The target is a YbaB/EbfC DNA-binding family protein from Pseudonocardiaceae.
Target sequence: MASGYNRHMAEPRWDGLLSGDPGQAERGIDDWVEGMRNRADRLKALRDQMEQIRVTETSVNGAVVVTVDSTGSPVDVRFTDRAASVRPDDLGRLFMSTLNAARARIAGEVRAATESQVGDDLPDTRRMVVDAYRDRFGDTPPPAPRARRHVDDDFGDDSYLR
The starting design, a 74-residue minibinder and the first template: MSEKEILEKILKILEKYEKETDKLYDEIDKESEDFDDDGDPIGVITKALLQILLKELKFFEKRIEKLLKAIKKS

Folding the sequences together gives this model.
């Protein structure tokens, strides 16, 4: 009955050695060694893919565009023409909120890369990576599509932009 | 094939895989040294994951060594 709980076990199959069938034992050991090499290669590929992660976030008014890498560091900042009508103090706040919004999405990108490289055959590994990045950056799911919605709460603050 | 010939073939297979496992352990151990853990969370996680694989390889090596020892005693 316990055999169902060993589907991700690390041990080679030894049955052929005990039954006197060395060919079957050799195949089981070969498969296990190849599996270990494959796991190591996929972990290295995951690290490489994580180094390529870029998250780009745009401020709600479109004035600021920030791109961060997987460490949360900004690697690009762009101010659009809409920034010209924004006060300098407000532009700084927009930058910081946009940066923080970009950083909040890093865990989701790491989760996607981990699922791509590690899959179901290393579930403890997948959980460890996803949890570590969630703890560091939070896990903000992708928002519902931001189809062309105007902010519909525009009472009382139009004088702010003058 | 005699019992002696079967045991000799099994010994050669186990010695081969002990050698291959040692080689793979050394390769992964060497590669894990490339990941610096000084504040780089990607490197820290990658090194920890590779070290889990090294523990699995070490466990396998001990099982092979135990089997080789038992066969040679008989």
């Amino acid at each position: 009955m316990a055999s169902g709980y060993n589907r991700h076990m690390a041990e080679p199959r030894w049955d052929g050695l005990l039954s006197g069938d060395p060919g079957q034992a050799e195949r089981g050991i070969d498969d296990w060694v190849e599996g270990m090499r494959n796991r190591a290669d996929r972990l290295k590929a995951l690290r490489d893919q994580m180094e390529q992660i870029r998250v780009t976030e745009t401020s709600v008014n479109g004035a600021v565009v920030v791109t961060v890498d997987s460490t949360g560091s900004p690697v690009d900042v762009r101010f659009t023409d809409r920034a010209a009508s924004v006060r300098p103090d407000d532009l700084g706040r927009l930058f910081m909120s946009t940066l923080n919004a970009a950083r909040a999405r890093i865990a989701g990108e790491v989760r996607a890369a981990t699922e791509s490289q590690v899959g179901d055959d290393l579930p403890d590994t997948r959980r460890m990576v996803v949890d570590a990045y969630r703890d560091r950056f939070g896990d903000t799911p992708p928002p519902a599509p931001r189809a062309r919605r105007h902010v519909d709460d525009d009472f009382g603050d139009d004088s702010y932009l003058r | 094939m005699s019992e002696k010939e079967i045991l000799e073939k099994i010994l050669k297979i186990l010695e081969k895989y002990e050698k291959e496992t040692d080689k793979l352990y050394d390769e992964i151990d060497k590669e894990s040294e490339d990941f610096d853990d000084d504040g780089d969370p990607i490197g820290v996680i990658t090194k920890a994951l590779l070290q889990i694989l090294l523990k699995e390889l070490k466990f396998f090596e001990k099982r092979i060594e135990k089997l080789l020892k038992a066969i040679k005693k008989s």
Every structure and every outcome described here came from a structure prediction model, not from an experiment.

Y17->S, in the middle of the binder's first helix, outperformed the template in silico and became the new template. The tyrosine had lain against the target's I29, D30 and V33 and hydrogen-bonded to D30; the serine only grazed I29. Nearby, the binder's I10 reached the target's L18, K16 formed a salt bridge with D30, and L24 met M36. A smaller side chain may have let these neighbors settle closer, though that is an inference.

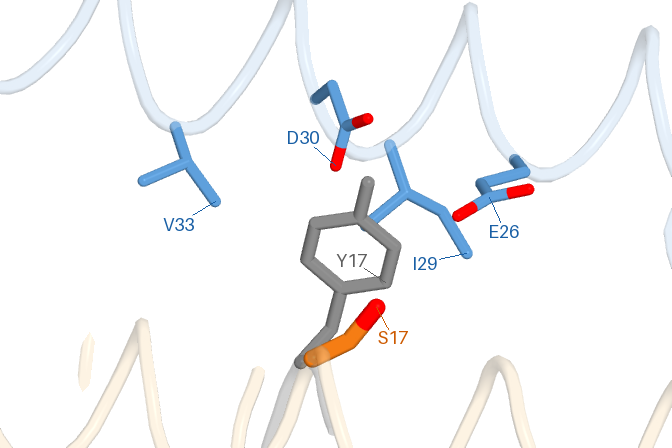
Close-up of Y17->S, with the old side chain in gray, the new one in orange and the target's residues, including I29, D30 and V33, in blue. Only one of the repeated predictions is pictured each time, with dashes for its possible hydrogen bonds; the discussion ignores those that don't recur across predictions.

The next mutant combined L14->M in the first helix with E56->D in the second. It underperformed the template in silico, and the template stayed as it was. M14 gained contact with the target's W14 and I29, where L14 had only touched L17. E56 had paired with the target's R39 and rested on M36; D56 instead sat near E11, a like charge, and against W32. The binder also shifted on the target, and K16 lost a salt bridge with E26. The poorer charge pairing at 56 may have contributed, but the two changes were not separated.

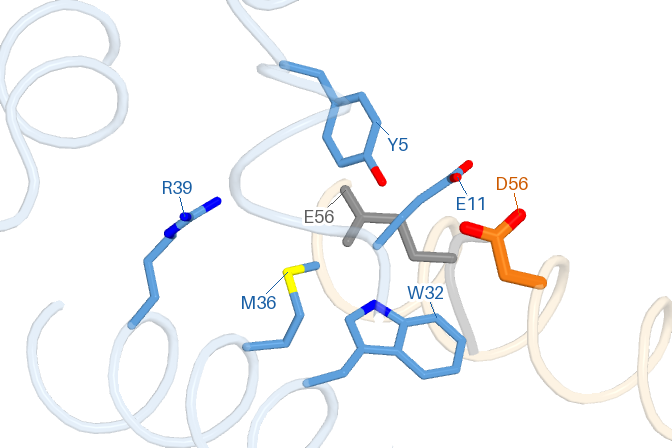
Close-up of E56->D, with the target's E11, W32, M36 and R39 among the residues drawn.

E20->R in the first helix was paired with F60->V in the second, and the double mutant outperformed the template in silico, so both changes were carried forward. E20 had sat near the target's D30, negative beside negative; R20 formed a salt bridge with D30 and also contacted V33. V60 kept the phenylalanine's contacts with P12, W14 and W32 but gave up I29. Replacing repulsion with attraction at position 20 is a plausible reason for the gain, though the pair was tested only together.

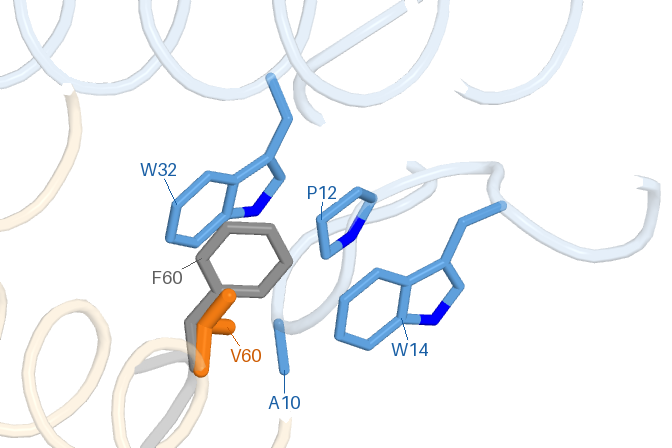
Close-up of F60->V, with the target's A10, P12, W14 and W32.

E31->W, late in the first helix, came with I64->V in the second. This mutant fell far below the template in silico and was dropped. E31 had formed salt bridges with the target's R37 and K44; W31 lay against K44 and R47 without them. V64 lost the isoleucine's contact with W14. The pose shifted, R20 ended up near the like-charged R37, and the binder's I10, I13 and L14 each lost a contact. The bulk of tryptophan may have forced some of this, but the share of each change is unknown.

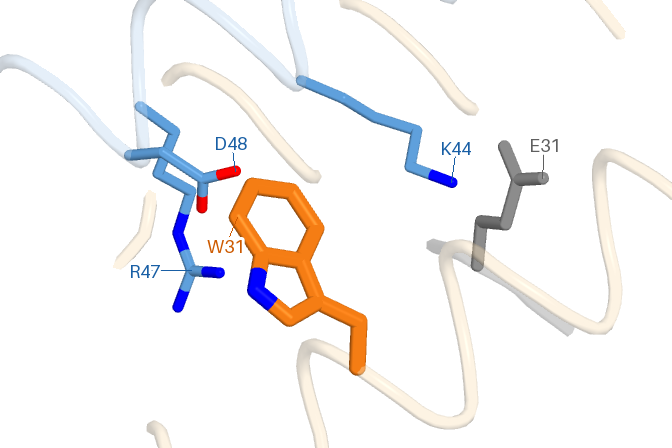
Close-up of E31->W, with the target's K44, R47 and D48.

I13->L/L14->I, two neighboring changes in the first helix, were expected to hurt badly, and the template was kept. L13 held the same contacts as I13, with the target's P22 and E26. I14 had only light contact with L17 and I29, where L14 had sat firmly on L17. The binder's I10 also lost L18, and R20 lost V33. Leucine and isoleucine are equally greasy, so the difference probably lies in shape, but these modest losses do not fully explain so large a drop.

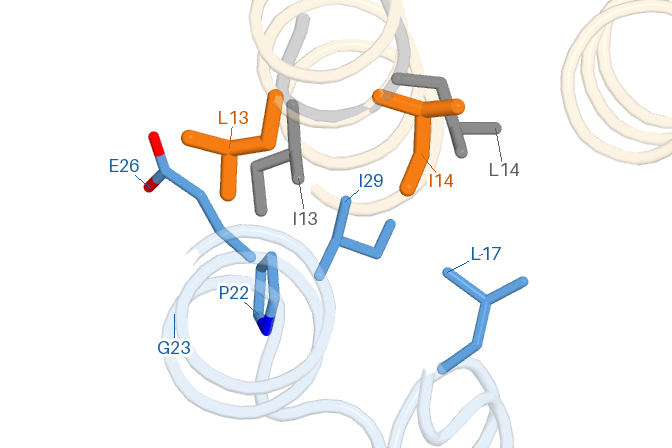
Close-up of I13->L/L14->I, with the target's L17, P22, E26 and I29 among the residues drawn.

A triple mutant changed F35->H in the loop and L49->Y and F59->L in the second helix. It underperformed by a wide margin in silico and was not kept. In the template, F35 lay on the target's K44 and R47, L49 sat among L43, T125 and V129, and F59 only brushed E11. The model could not place the mutant reliably, so there are no new contacts to read. A more polar side chain at 35 and a bulkier one at 49 may both have been unwelcome, but nothing here tells them apart.

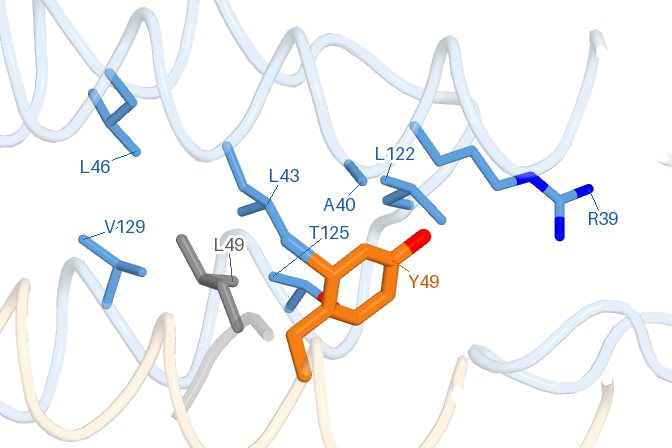
Close-up of L49->Y, with the target's L43, T125 and V129 among the residues drawn.

F35->I, a single change in the loop, outperformed the template in silico and was carried forward. I35 kept the phenylalanine's contact with the target's R47 but lost K44. Elsewhere, the binder's I42 reached L46 and its backbone hydrogen-bonded to Y133, while T46 met L43; a salt bridge between D40 and the target's R47 was lost. A smaller greasy side chain may have eased the fit of the second helix, as the new contacts there suggest.

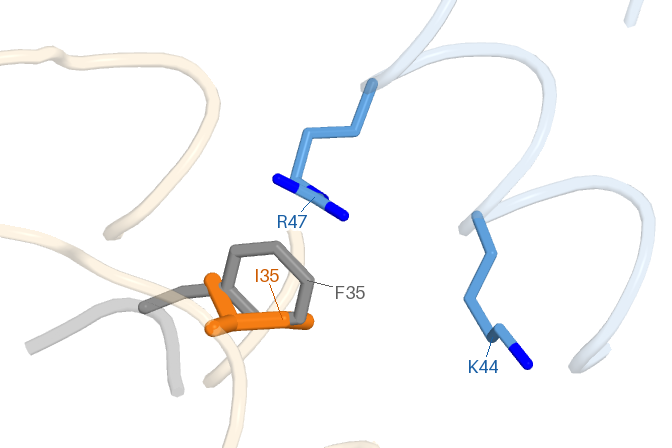
Close-up of F35->I, with the target's K44 and R47.

P41->F, at the start of the second helix, was expected to hurt severely, and the template was unchanged. P41 had rested on the target's Y133 and R136. With phenylalanine, the model gave no dependable placement, so the new contacts are unknown. Since this was the only change, the predicted loss belongs to it, and the larger ring may simply not have fitted.

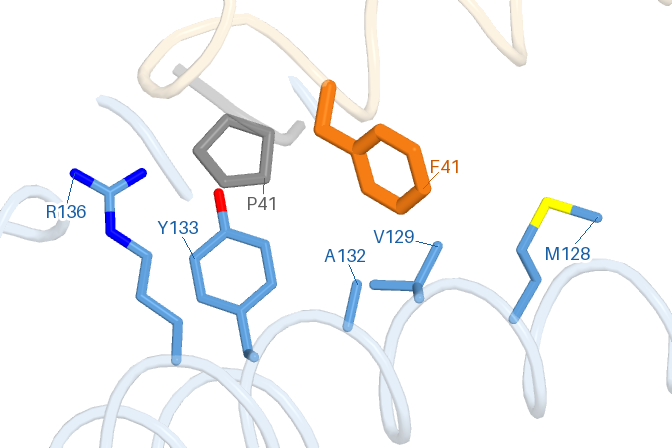
Close-up of P41->F, with the target's V129, A132, Y133 and R136 among the residues drawn.

E31->I in the first helix and I52->K in the second were tried together. The mutant outperformed the template in silico and replaced it. I31 gave up the glutamate's salt bridges with the target's R37 and K44 but still lay against K44. Position 52 had no lasting contact before or after. E56 gained a hydrogen bond to the target's H8, and V60 reached E11, while L24 lost M36 and T46 lost L43. An aliphatic side chain may suit the carbon chain of K44, but the pair leaves the credit unassigned.

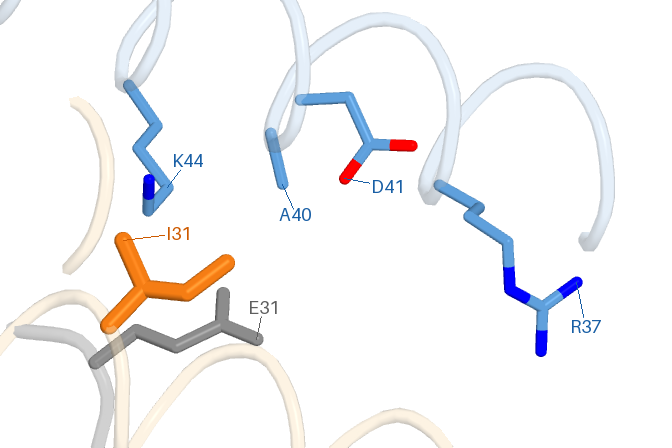
Close-up of E31->I, with the target's R37, A40, D41 and K44.

L24->Y in the first helix was joined by R63->V in the second. The result was far worse than the template in silico, and neither change was kept. Y24 still touched the target's V33 but no longer R37, and V63 still touched W14. The binder's I10 lost L18, L14 lost L17, and E56 lost its hydrogen bond to H8. Valine also removed a positive charge near the target's acidic E11, which may have mattered, but the contacts do not show which change did the damage.

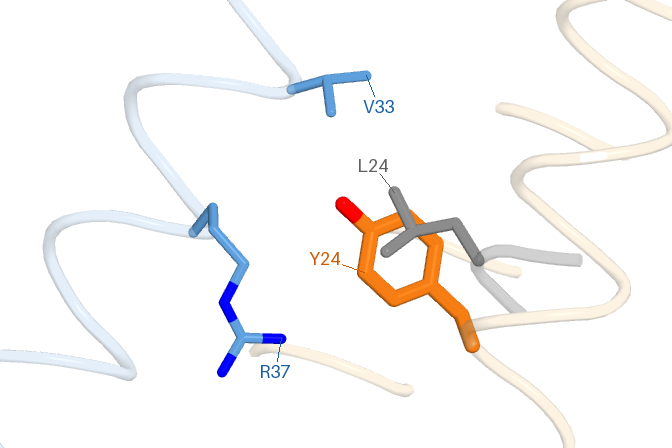
Close-up of L24->Y, with the target's V33 and R37.

L49->F/K52->M, both in the second helix, made a mutant that underperformed heavily in silico; the template stood. L49 had sat on the target's L43, T125 and M128. F49 kept only L43 and turned up against M36, R39 and A40 as the whole pose shifted. Position 52 again made no lasting contact. In the first helix, I10 lost L17 and L18. The larger phenylalanine probably did not fit the leucine's place, though K52->M came with it.

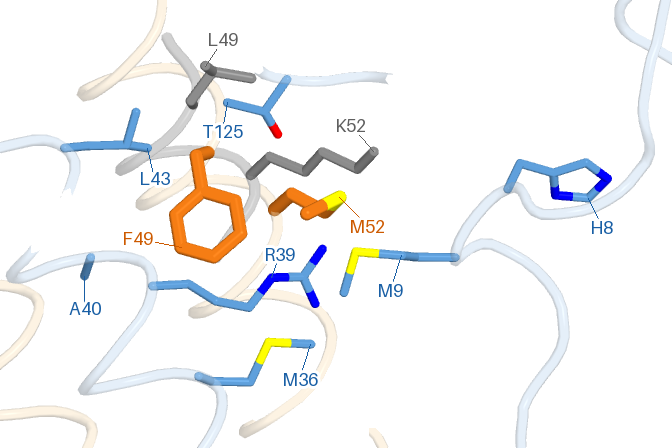
Close-up of L49->F/K52->M, with the target's M36, R39, A40, L43 and T125 among the residues drawn.

L14->F, alone in the first helix, underperformed the template in silico and was set aside. F14 kept the leucine's contact with the target's L17 and added W14 and I29. In exchange, the binder's I10 lost L18 and R63 lost W14. More contact at one position did not make a better mutant; the extra bulk may have pushed its neighbors away.

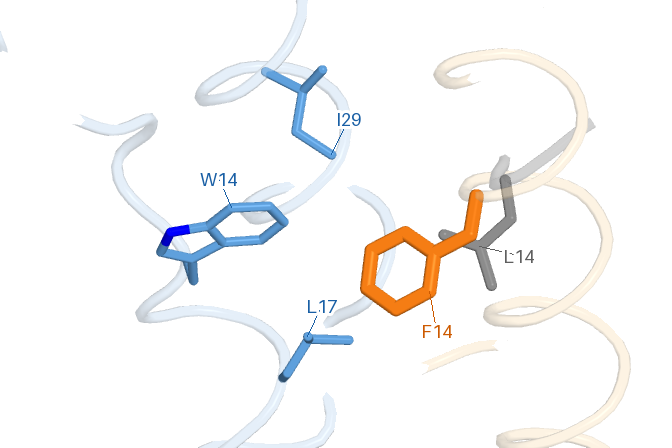
Close-up of L14->F, with the target's W14, L17 and I29.

Three changes in the second helix came next: P41->L, L49->Q and L67->Y. Together they outperformed the template in silico and were carried forward. L41 kept the proline's contacts with the target's Y133 and R136 and added A132. Q49 stayed on L43 and T125, hydrogen-bonded to T125, and gave up M128. Y67 lay on W14, L17 and L18, where L67 had only skimmed the two leucines. The binder's K52 also formed a salt bridge with D124, and E56 lost its hydrogen bond to H8. The gain fits the wider contact and new polar pairing, but no single change can claim it.

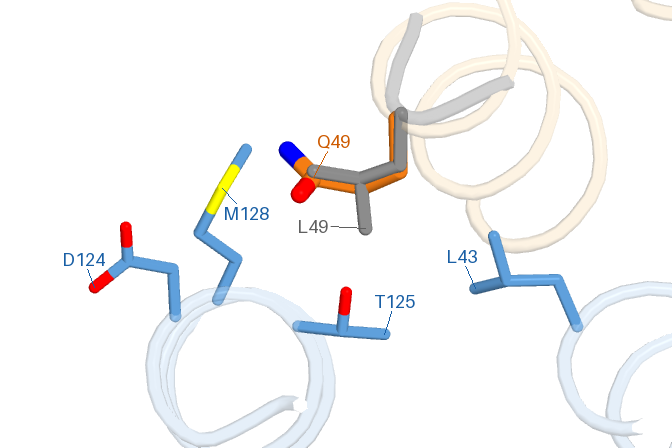
Close-up of L49->Q, with the target's L43, D124, T125 and M128.

I6->F, near the start of the first helix, left the prediction essentially level with the template, which was retained. I6 had no lasting contact; F6 lay on the target's L18, G20 and P22. The binder's I10 lost its own contact with P22, so the ring may partly have replaced a contact already there.

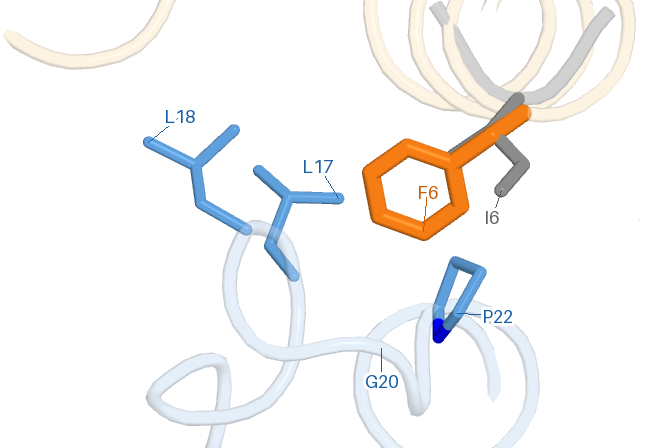
Close-up of I6->F, with the target's L17, L18, G20 and P22.

D34->E, at the end of the first helix, scarcely moved the prediction, and the template stayed. D34 had no lasting contact with the target, and E34 only grazed K44. The charge was the same and the side chain slightly longer, so little difference would be expected.

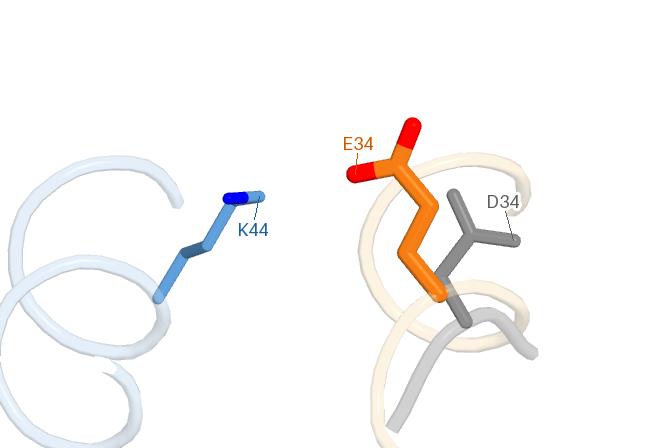
Close-up of D34->E, with the target's K44.

I45->Y, in the second helix, was expected to hurt, and the template was kept. Y45 held the isoleucine's contacts with the target's M128 and V129 and added A132, but the binder's L41 lost A132. The bulkier tyrosine may have taken its neighbor's space.

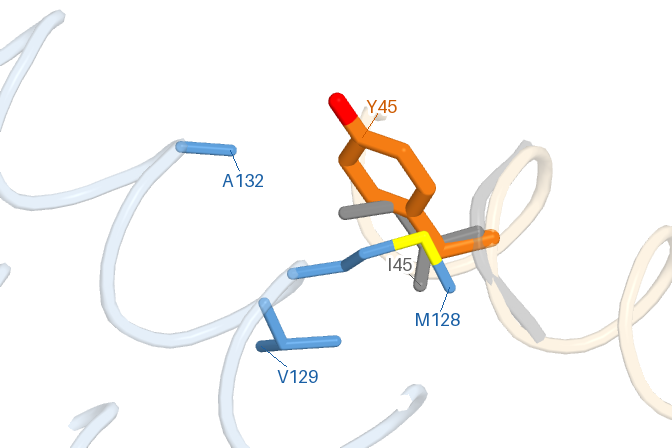
Close-up of I45->Y, with the target's M128, V129 and A132.

I28->N, in the first helix, was combined with V60->T in the second. The mutant underperformed the template in silico and was not adopted. N28 left the target's A40 and hydrogen-bonded to R47 through both its side chain and its backbone. T60 kept W14 and W32 but lost E11 and P12. The pose shifted: the binder's I10 lost L17, L18 and P22, while K9 gained a salt bridge with E26. The more polar threonine may suit the greasy surface around 60 less well, but the two changes cannot be separated.

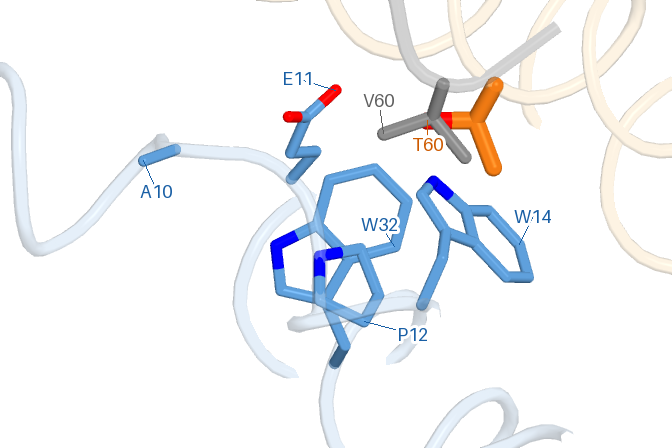
Close-up of V60->T, with the target's A10, E11, P12, W14 and W32.

I6->F/I28->T in the first helix and T46->V in the second formed a triple mutant that came out on a par with the template in silico, so nothing was carried forward. F6 again lay on the target's L18, G20 and P22. T28 only lightly touched A40, where I28 had sat firmly, and V46 added L43 to the threonine's contact with R47. Gains and losses may have offset each other.

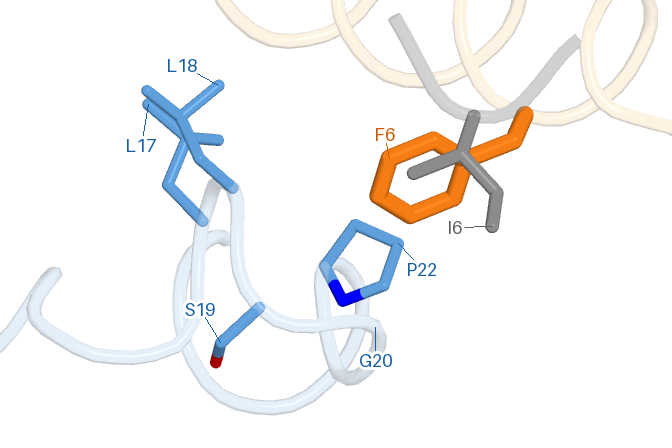
Close-up of I6->F, from the mutant that also carried I28->T and T46->V, with the target's L17, L18, G20 and P22 among the residues drawn.

A70->I, near the end of the second helix, made no real difference to the prediction, and the template was retained. Neither side chain had lasting contact with the target, which fits the flat result.

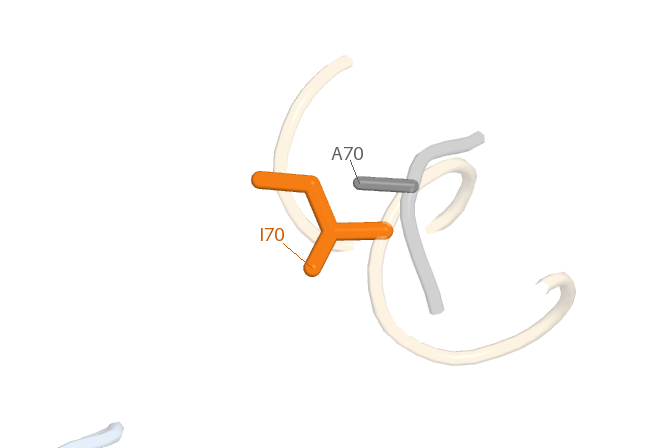
Close-up of A70->I, where no target residue lies close enough to be drawn.

The overall best was therefore the template set by P41->L/L49->Q/L67->Y, which also carried Y17->S, E20->R, E31->I, F35->I, I52->K and F60->V. It was predicted to be far better than the starting design.
Final design: MSEKEILEKILKILEKSEKRTDKLYDEIDKISEDIDDDGDLIGVITKAQLQKLLKELKFVEKRIEKYLKAIKKS

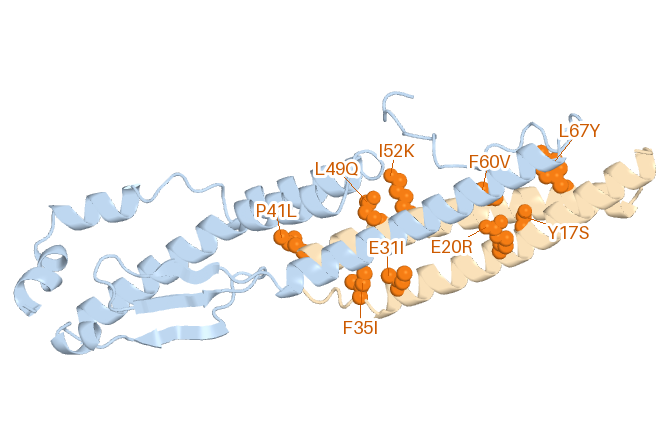
The whole final complex, with the target in pale blue, the binder in pale orange and the side chains that differ from the start as orange spheres.

The predictions favor a binder that lays two helices on this target, each with a greasy face and a few well-placed charges. On the first helix, I10, I13 and L14 cover the target's L17, L18, P22 and E26. Leucine is the safest choice at 14: phenylalanine alone was predicted to hurt, and methionine and isoleucine did poorly in combinations. Position 17 favors a small serine over tyrosine. Arginine at 20 suits the acidic D30, and K16 pairs with E26, though the benefit of R20 was never isolated.

Where the helices join, isoleucine at 35 was favored on its own beside R47. Isoleucine at 31, against K44, came with a gain shared with I52->K. On the second helix, L41, I42 and I45 meet the target's helix from M128 to R136, and L50, L53 and L57 cover L43, A40, M36 and W32. Q49 can hydrogen-bond to T125, and K52 can pair with D124. V60, R63 and Y67 gather around W14, with R63 also pairing with E11.

The main thing to avoid is extra bulk inside this contact surface. Aromatic side chains were predicted to hurt on their own at 14, 41 and 45, and mutants carrying them at 31 and 49 also fared badly, though other changes came along. Aromatics are not barred everywhere: Y67 was part of a favored mutant, and F6 was neutral. Positions 34 and 70 tolerated the one change tried at each, so they offer little leverage. Position 28 remains open, since asparagine and threonine were tried only in combinations, with different results.